# Side-chain replacements in a minibinder against a bacterial Aha1-like domain

A phenylalanine on a strand of the target offered its flat, nonpolar ring to the binder, in a site that also included a tryptophan, histidines and methionines. The target was a bacterial protein containing an Activator of Hsp90 ATPase homologue 1/2-like C-terminal domain, and its partner was a 65-residue minibinder. All structures and effects on binding described here were computed, and none was measured at the bench.

Target sequence: MKDLTVNKTYGTFTSESEVRFQRLLPGPIETVWEYLVDSEKRGTWLAKGTMELKVGGKVELNFLHSSLSEEKTYPDRFKAMENGISGVETITAIEAPRLLSFTWHPNSEVRFELEEKGEDVLLTLRHYKLTDEFGKLMVSSGWHTHLDILVSKLYRESVPKFWQTFAKHETAYGEKLKITAKK

Starting binder: MKLEDLLTPEELEIVEDAAYAIEKFMFLIAKKIVKKAMKRKGVKMSEEELNKQVDELMKELRRRR

In the starting model, the binder's second helix laid Lys24, Phe25 and Leu28 against that phenylalanine, target Phe63. The loop before this helix reached target Asp132, Phe134 and Met138, while the third helix met target Val88, His105 and Pro106. Each trial made one or more replacements in the working design, meaning the best one so far.

Trial 1. The bottom line on Leu28 to Asn was poorer predicted binding. The leucine had rested against target Phe63 and the strand residues Ile85, Ser86 and Gly87. With asparagine, the binder could not be placed with confidence. The two side chains are similar in size, so the likely trouble was a polar amide on a largely nonpolar surface.

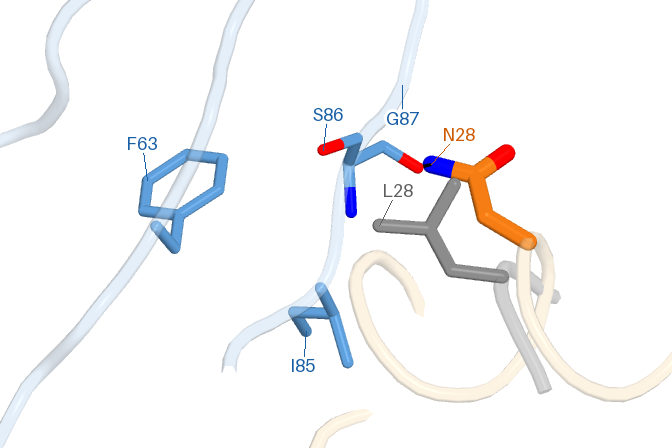
Leu28 to Asn, with the old side chain in gray, the new one in orange, and target Phe63, Ile85, Ser86 and Gly87 in blue. Here and below, any dashes link polar atoms that lie close in one sampled model; the text goes by what most predictions agree on, which may be fewer bonds.

Trial 2. Relative to the working design, Phe25 to Val made a poorer binder in the prediction. The ring had touched target Phe63, His65 and Met81, and the variant had no reliable bound arrangement. Valine is short and branches close to the backbone, so it may have lacked the reach and suited the helix less well.

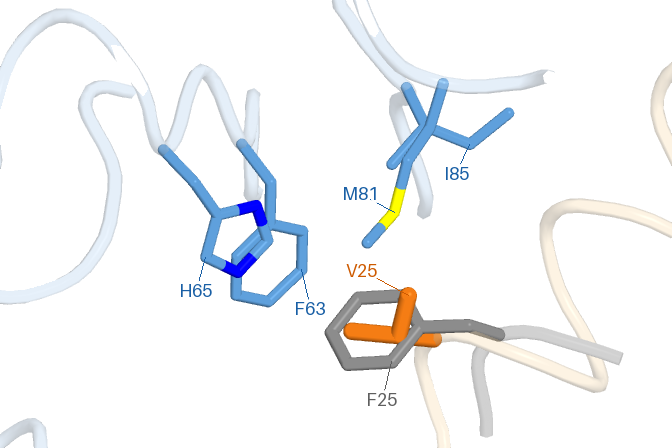
Phe25 to Val, beside target Phe63, His65, Met81 and Ile85.

Trial 3. For the variant combining Ile22 to Met, Lys24 to Gln and Leu28 to Gly, predicted affinity was lower. Ile22 had touched target Asp132, Lys24 had lain against target Phe63 and Trp104 with a salt bridge to Glu89, and Leu28 had covered the strand surface. The new complex was too uncertain to interpret. Losing the leucine side chain was a plausible cause, but the replacements were not separated.

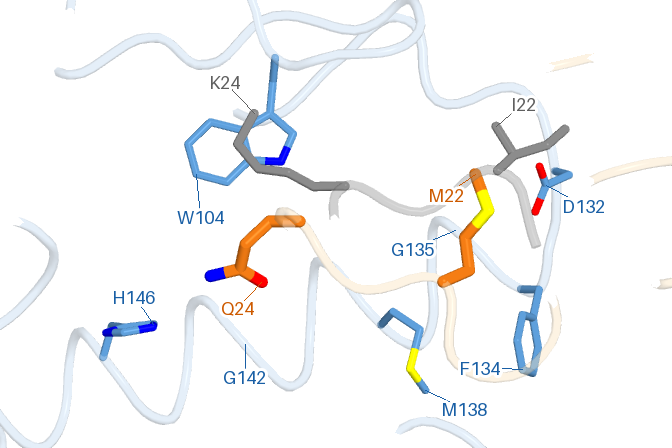
Lys24 to Gln and Ile22 to Met, with target residues including Trp104, Asp132, Phe134 and Met138.

Trial 4. Upon changing Glu23 to Ala, Phe25 to Asn and Arg62 to Leu, the complex was predicted to form less readily, and its geometry became uncertain. Glu23 had leaned on target Met138, while Arg62 had no consistent partner. A small polar residue at position 25 probably suited target Phe63 and Met81 poorly, although the other replacements could have contributed.

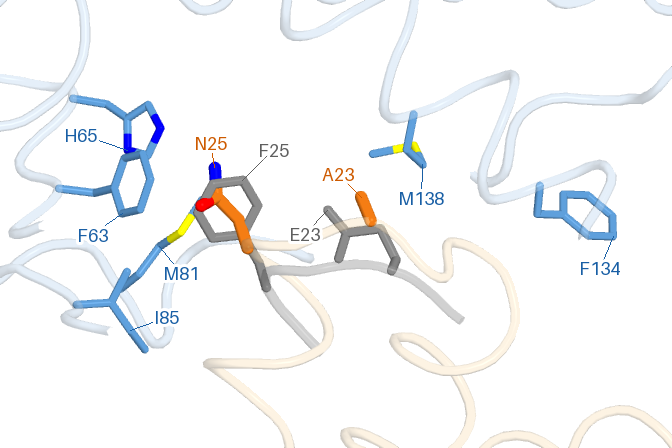
Phe25 to Asn and Glu23 to Ala, with target residues including Phe63, His65, Met81 and Met138.

Trial 5. There was reason to expect that Glu47 to Ile made binding neither stronger nor weaker. This third-helix position lost its contact with target Val88, while binder Lys32 gained a hydrogen bond to the backbone of target Gly84. Either the changes offset each other or neither mattered much. The replacement was not kept.

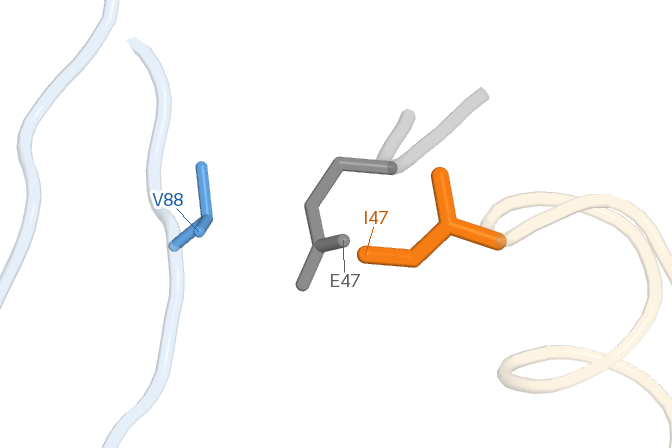
Glu47 to Ile, shown with target Val88.

Trial 6. When it came to Phe27 to Val, modelled binding got worse. The ring had extended from the second helix to His105 and Pro106 on a target loop, and without it no dependable placement emerged. Aromatic rings pack well against histidine and proline, and valine probably offered too little surface. The starting sequence remained the working design.

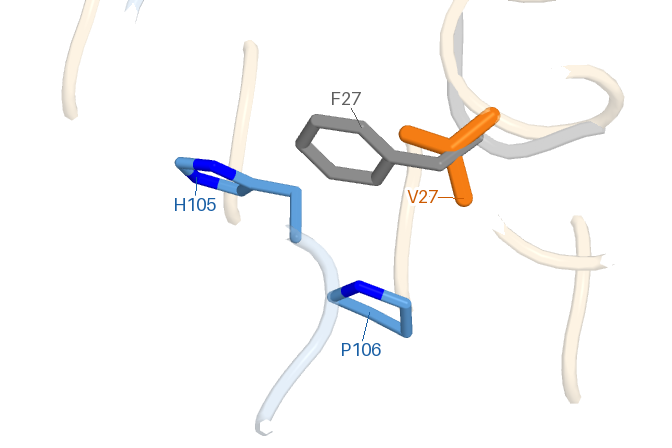
Phe27 to Val, beside target His105 and Pro106.

Trial 7. The verdict on Phe25 to Met was greatly improved predicted binding. Methionine kept the contacts with target Phe63 and Met81 and let go of His65. Elsewhere, binder Asp17 and Ile22 gained backbone hydrogen bonds with target Lys182 and Asp132, respectively, and binder Met26 settled against target Met138. A long, flexible, nonpolar chain may have filled the space while letting the rest of the binder sit better than the rigid ring had. Met25 was carried forward.

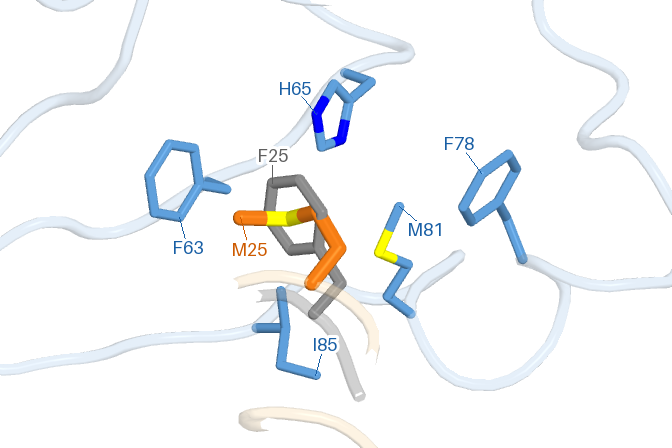
Phe25 to Met, among target Phe63, His65, Phe78, Met81 and Ile85.

Trial 8. Compared with the new working design, Lys32 to Arg gave a far poorer predicted binder. On the second helix, the lysine had hydrogen-bonded to the backbone of target Ala80. Arginine kept that bond, added one to the Gly84 backbone and touched Ile85, while binder Glu47 and Asn51 picked up target Val88. However, the backbone bonds gained in trial 7 disappeared, as did the packing of binder Tyr20 on target Phe134. The local gains may have come from shifting the binder away from more valuable contacts.

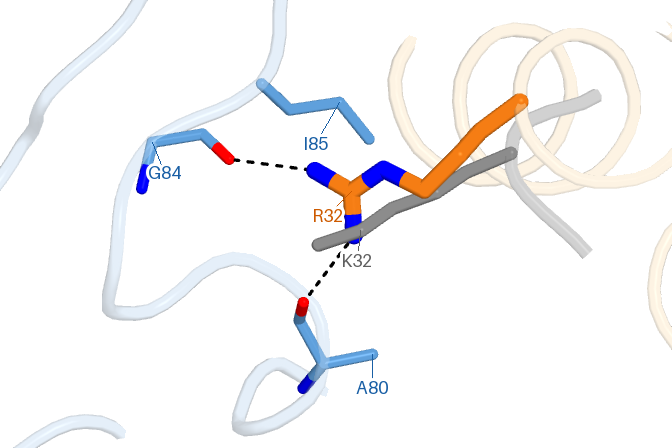
Lys32 to Arg, near target Ala80, Gly84 and Ile85.

Trial 9. The Arg62 to Lys variant had higher computed affinity than the working design. By this stage the arginine, on the third helix, formed a salt bridge with target Asp132, and lysine preserved it. New packing appeared between binder Lys24 and target Glu89, and between binder Ile29 and target Met81. The shorter side chain may have allowed a better overall fit, since the salt bridge itself did not explain the gain. Lys62 was kept.

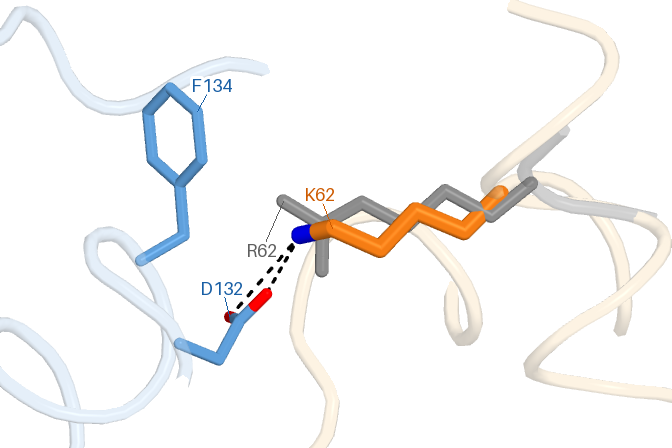
Arg62 to Lys, near target Asp132 and Phe134.

Trial 10. With the change of Met25 to Glu, the complex was expected to form far less readily. Glutamate still touched target Met81 but lost Phe63, and a new contact between binder Ala21 and target Met138 did not compensate. Drawing a carboxylate out of water into nonpolar surroundings was probably costly.

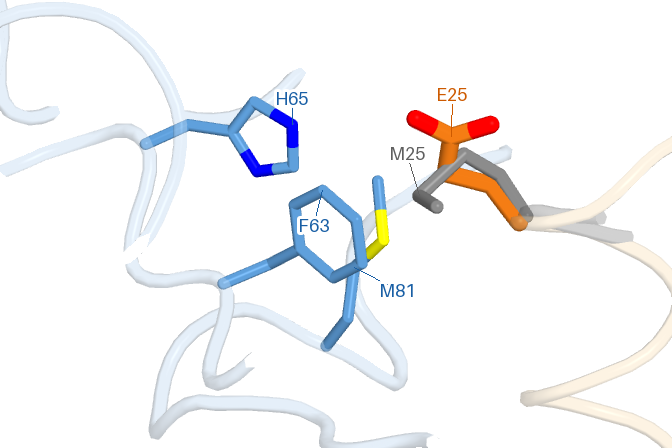
Met25 to Glu, beside target Phe63, His65 and Met81.

Trial 11. The prediction suggested that Met26 to Gly left binding about as strong as before. Packing against target Phe78 and Met138 vanished with the side chain, while binder Lys24 gained a backbone-to-backbone hydrogen bond with target His105. The methionine's contacts seemed dispensable, or the new bond made up for them. The working design retained Met26.

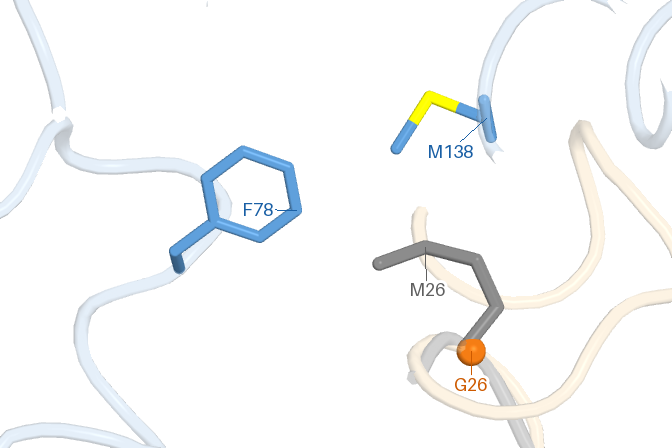
Met26 to Gly, shown with target Phe78 and Met138.

Trial 12. As for Ile29 to Val, predicted binding stayed about where it was. Both side chains reached from the second helix to target Ala80 and Met81, and valine traded Phe78 for Ile85. A slightly smaller nonpolar residue apparently served as well, and Ile29 stayed.

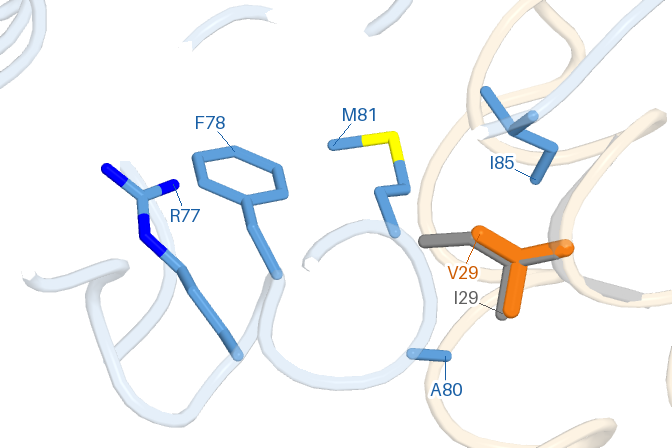
Ile29 to Val, among target Arg77, Phe78, Ala80, Met81 and Ile85.

Trial 13. The upshot of Glu23 to Leu, Phe27 to Ile and Lys59 to Thr was much poorer predicted binding. Glu23 had sat against target Gly135 and Met138, Phe27 had rested on target His105, and Lys59 had only grazed target Asn107. The variant yielded no trustworthy complex. Losing the ring at position 27 echoed trial 6, but the blame could not be assigned to one replacement.

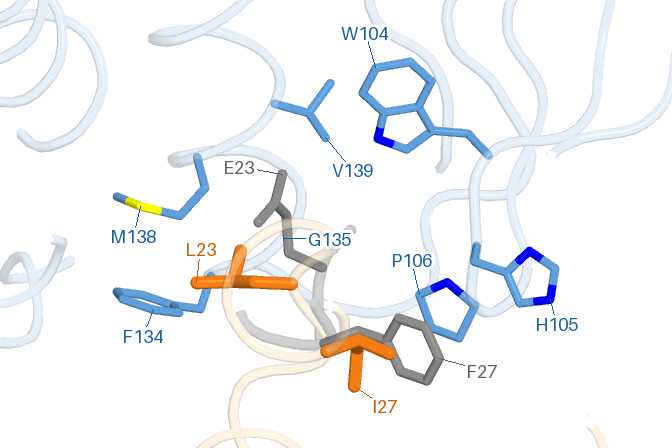
Glu23 to Leu and Phe27 to Ile, with target residues including His105, Pro106, Gly135 and Met138.

Trial 14. Set against the working design, Lys24 to Arg made a much poorer binder in the model. Lysine had packed against target Phe63, Glu89 and Trp104 and paired with the charge of Glu89. Arginine kept the positive charge, yet the binder's position became uncertain. Its broad guanidinium group may have fitted badly beside the aromatic rings.

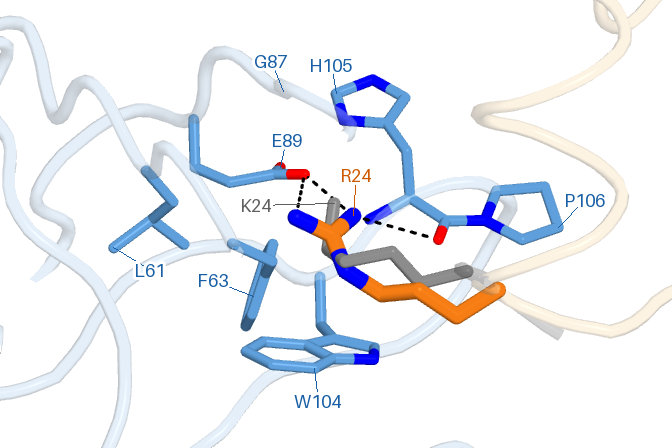
Lys24 to Arg, with target residues including Phe63, Glu89, Trp104 and His105.

Trial 15. For the variant with Phe27 to Gln, Leu28 to Phe and Lys59 to Ser, expected affinity was far lower, and no convincing bound position was found. It altered the residues facing both target His105 and the strand surface around Phe63, along with a marginal contact at Asn107. Lost packing at position 27 and crowding at 28 were both plausible, but could not be told apart.

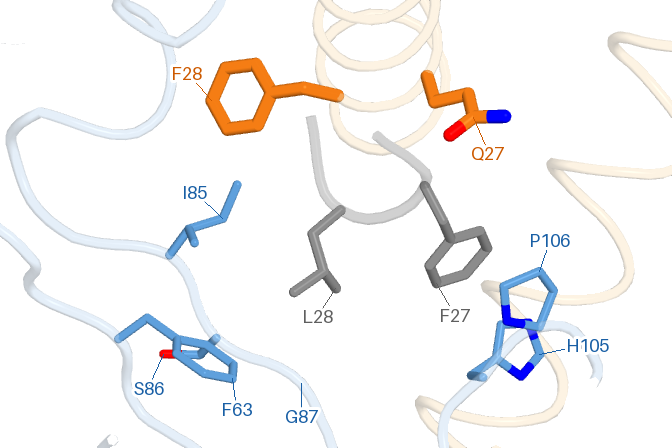
Leu28 to Phe and Phe27 to Gln, overlaid on the earlier design's pose, with target Phe63, Ile85, Ser86, Gly87, His105 and Pro106.

Trial 16. After the change of Met25 to Lys, the modelled complex formed less readily. Lysine hydrogen-bonded to target His65 and His146 and lay against His65 and Met81, while binder Ala21 gained target Met138. As with glutamate, however, the Phe63 contact was lost. The new bonds apparently did not repay that loss and the cost of partly burying a charge.

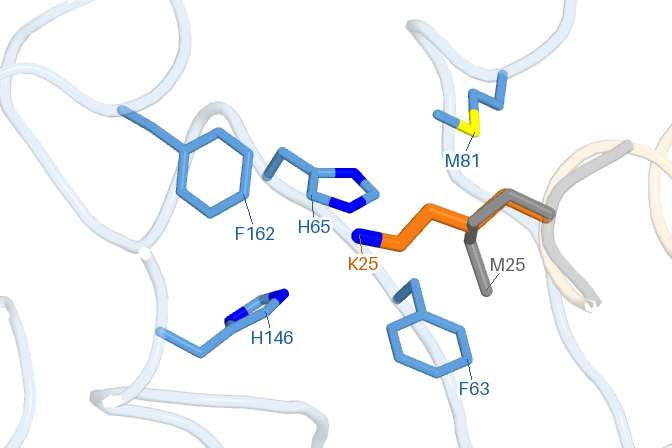
Met25 to Lys, among target Phe63, His65, Met81, His146 and Phe162.

Trial 17. There were grounds to expect that Leu28 to Lys made binding much weaker. The leucine's seat on target Phe63, Ile85, Ser86 and Gly87 gave way to a complex too uncertain to read. Together with trial 1, this suggested that the surface had little tolerance for polar or charged groups.

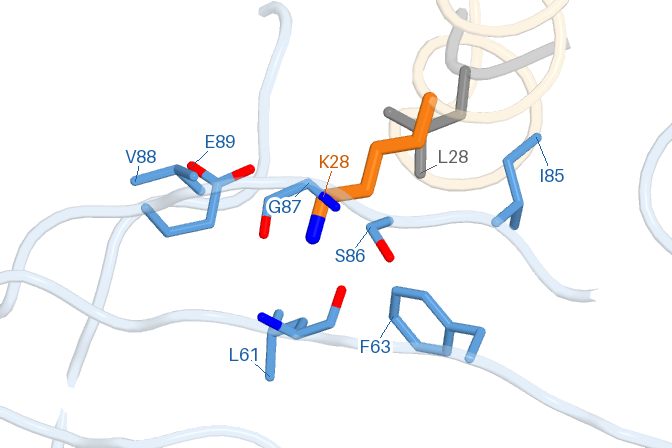
Leu28 to Lys, overlaid on the earlier design's pose, with target residues including Phe63, Ile85, Ser86 and Gly87.

Trial 18. When it came to Lys24 to Leu, Lys32 to Met and Asp55 to Phe together, predicted binding got better. Leu24 gave up the salt bridge to target Glu89, kept Phe63 and Trp104, and added packing and a backbone-to-backbone hydrogen bond with His105. Met32 rested on target Ala80 where lysine had made a hydrogen bond. On the third helix, Phe55 exchanged the aspartate's hydrogen bond and packing with target His105 for packing on Pro106 and Asn107. Binder Ile22 and Glu23 also gained target Pro106 and Val139, respectively, while binder Ile29 lost target Met81. Trading charged groups for nonpolar surface probably helped, though no single replacement could take the credit. All three were kept.

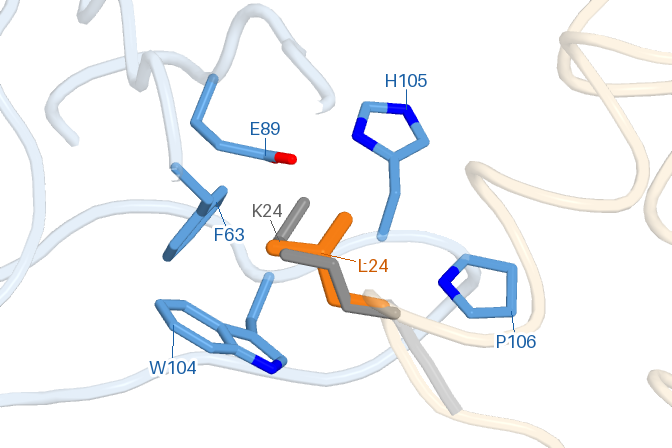
Lys24 to Leu, among target Phe63, Glu89, Trp104, His105 and Pro106.

The best design overall came from trial 18 and carried Leu24, Met25, Met32, Phe55 and Lys62. It was predicted to bind far better than the start, with a confidently modelled interface.

Final binder: MKLEDLLTPEELEIVEDAAYAIELMMFLIAKMIVKKAMKRKGVKMSEEELNKQVFELMKELKRRR

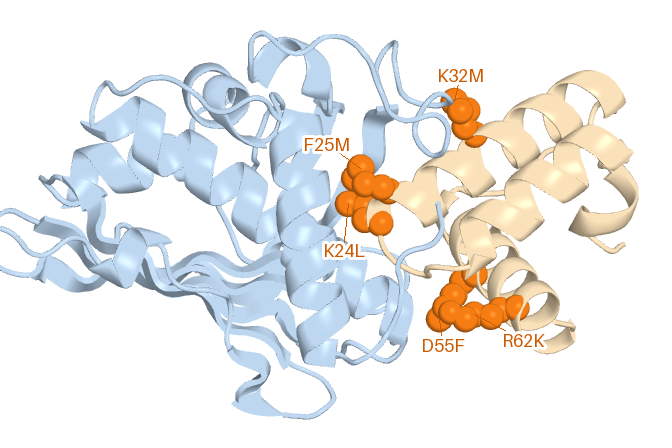
The whole final complex, with the target in pale blue, the binder in pale orange and the side chains that differ from the start as orange spheres.

Against this target, the predictions favored a second helix with well-fitted nonpolar side chains around target Phe63. Binder position 25 did best with methionine, ahead of aromatic, short and charged alternatives. Position 28 favored leucine, and position 27 favored phenylalanine against target His105 and Pro106. Position 24 accommodated lysine or, alongside Met32 and Phe55, leucine, so the salt bridge to target Glu89 appeared optional. Farther out, lysine was preferred to arginine at position 62, opposite target Asp132, while positions 26, 29 and 47 tolerated the replacements tried.

The predictions argued against polar or charged residues at binder positions 25 and 28, against losing the ring at 27, and against arginine at 24 or 32. They favored preserving the nonpolar center and the backbone hydrogen bond to target Asp132 over adding polar contacts at the expense of either.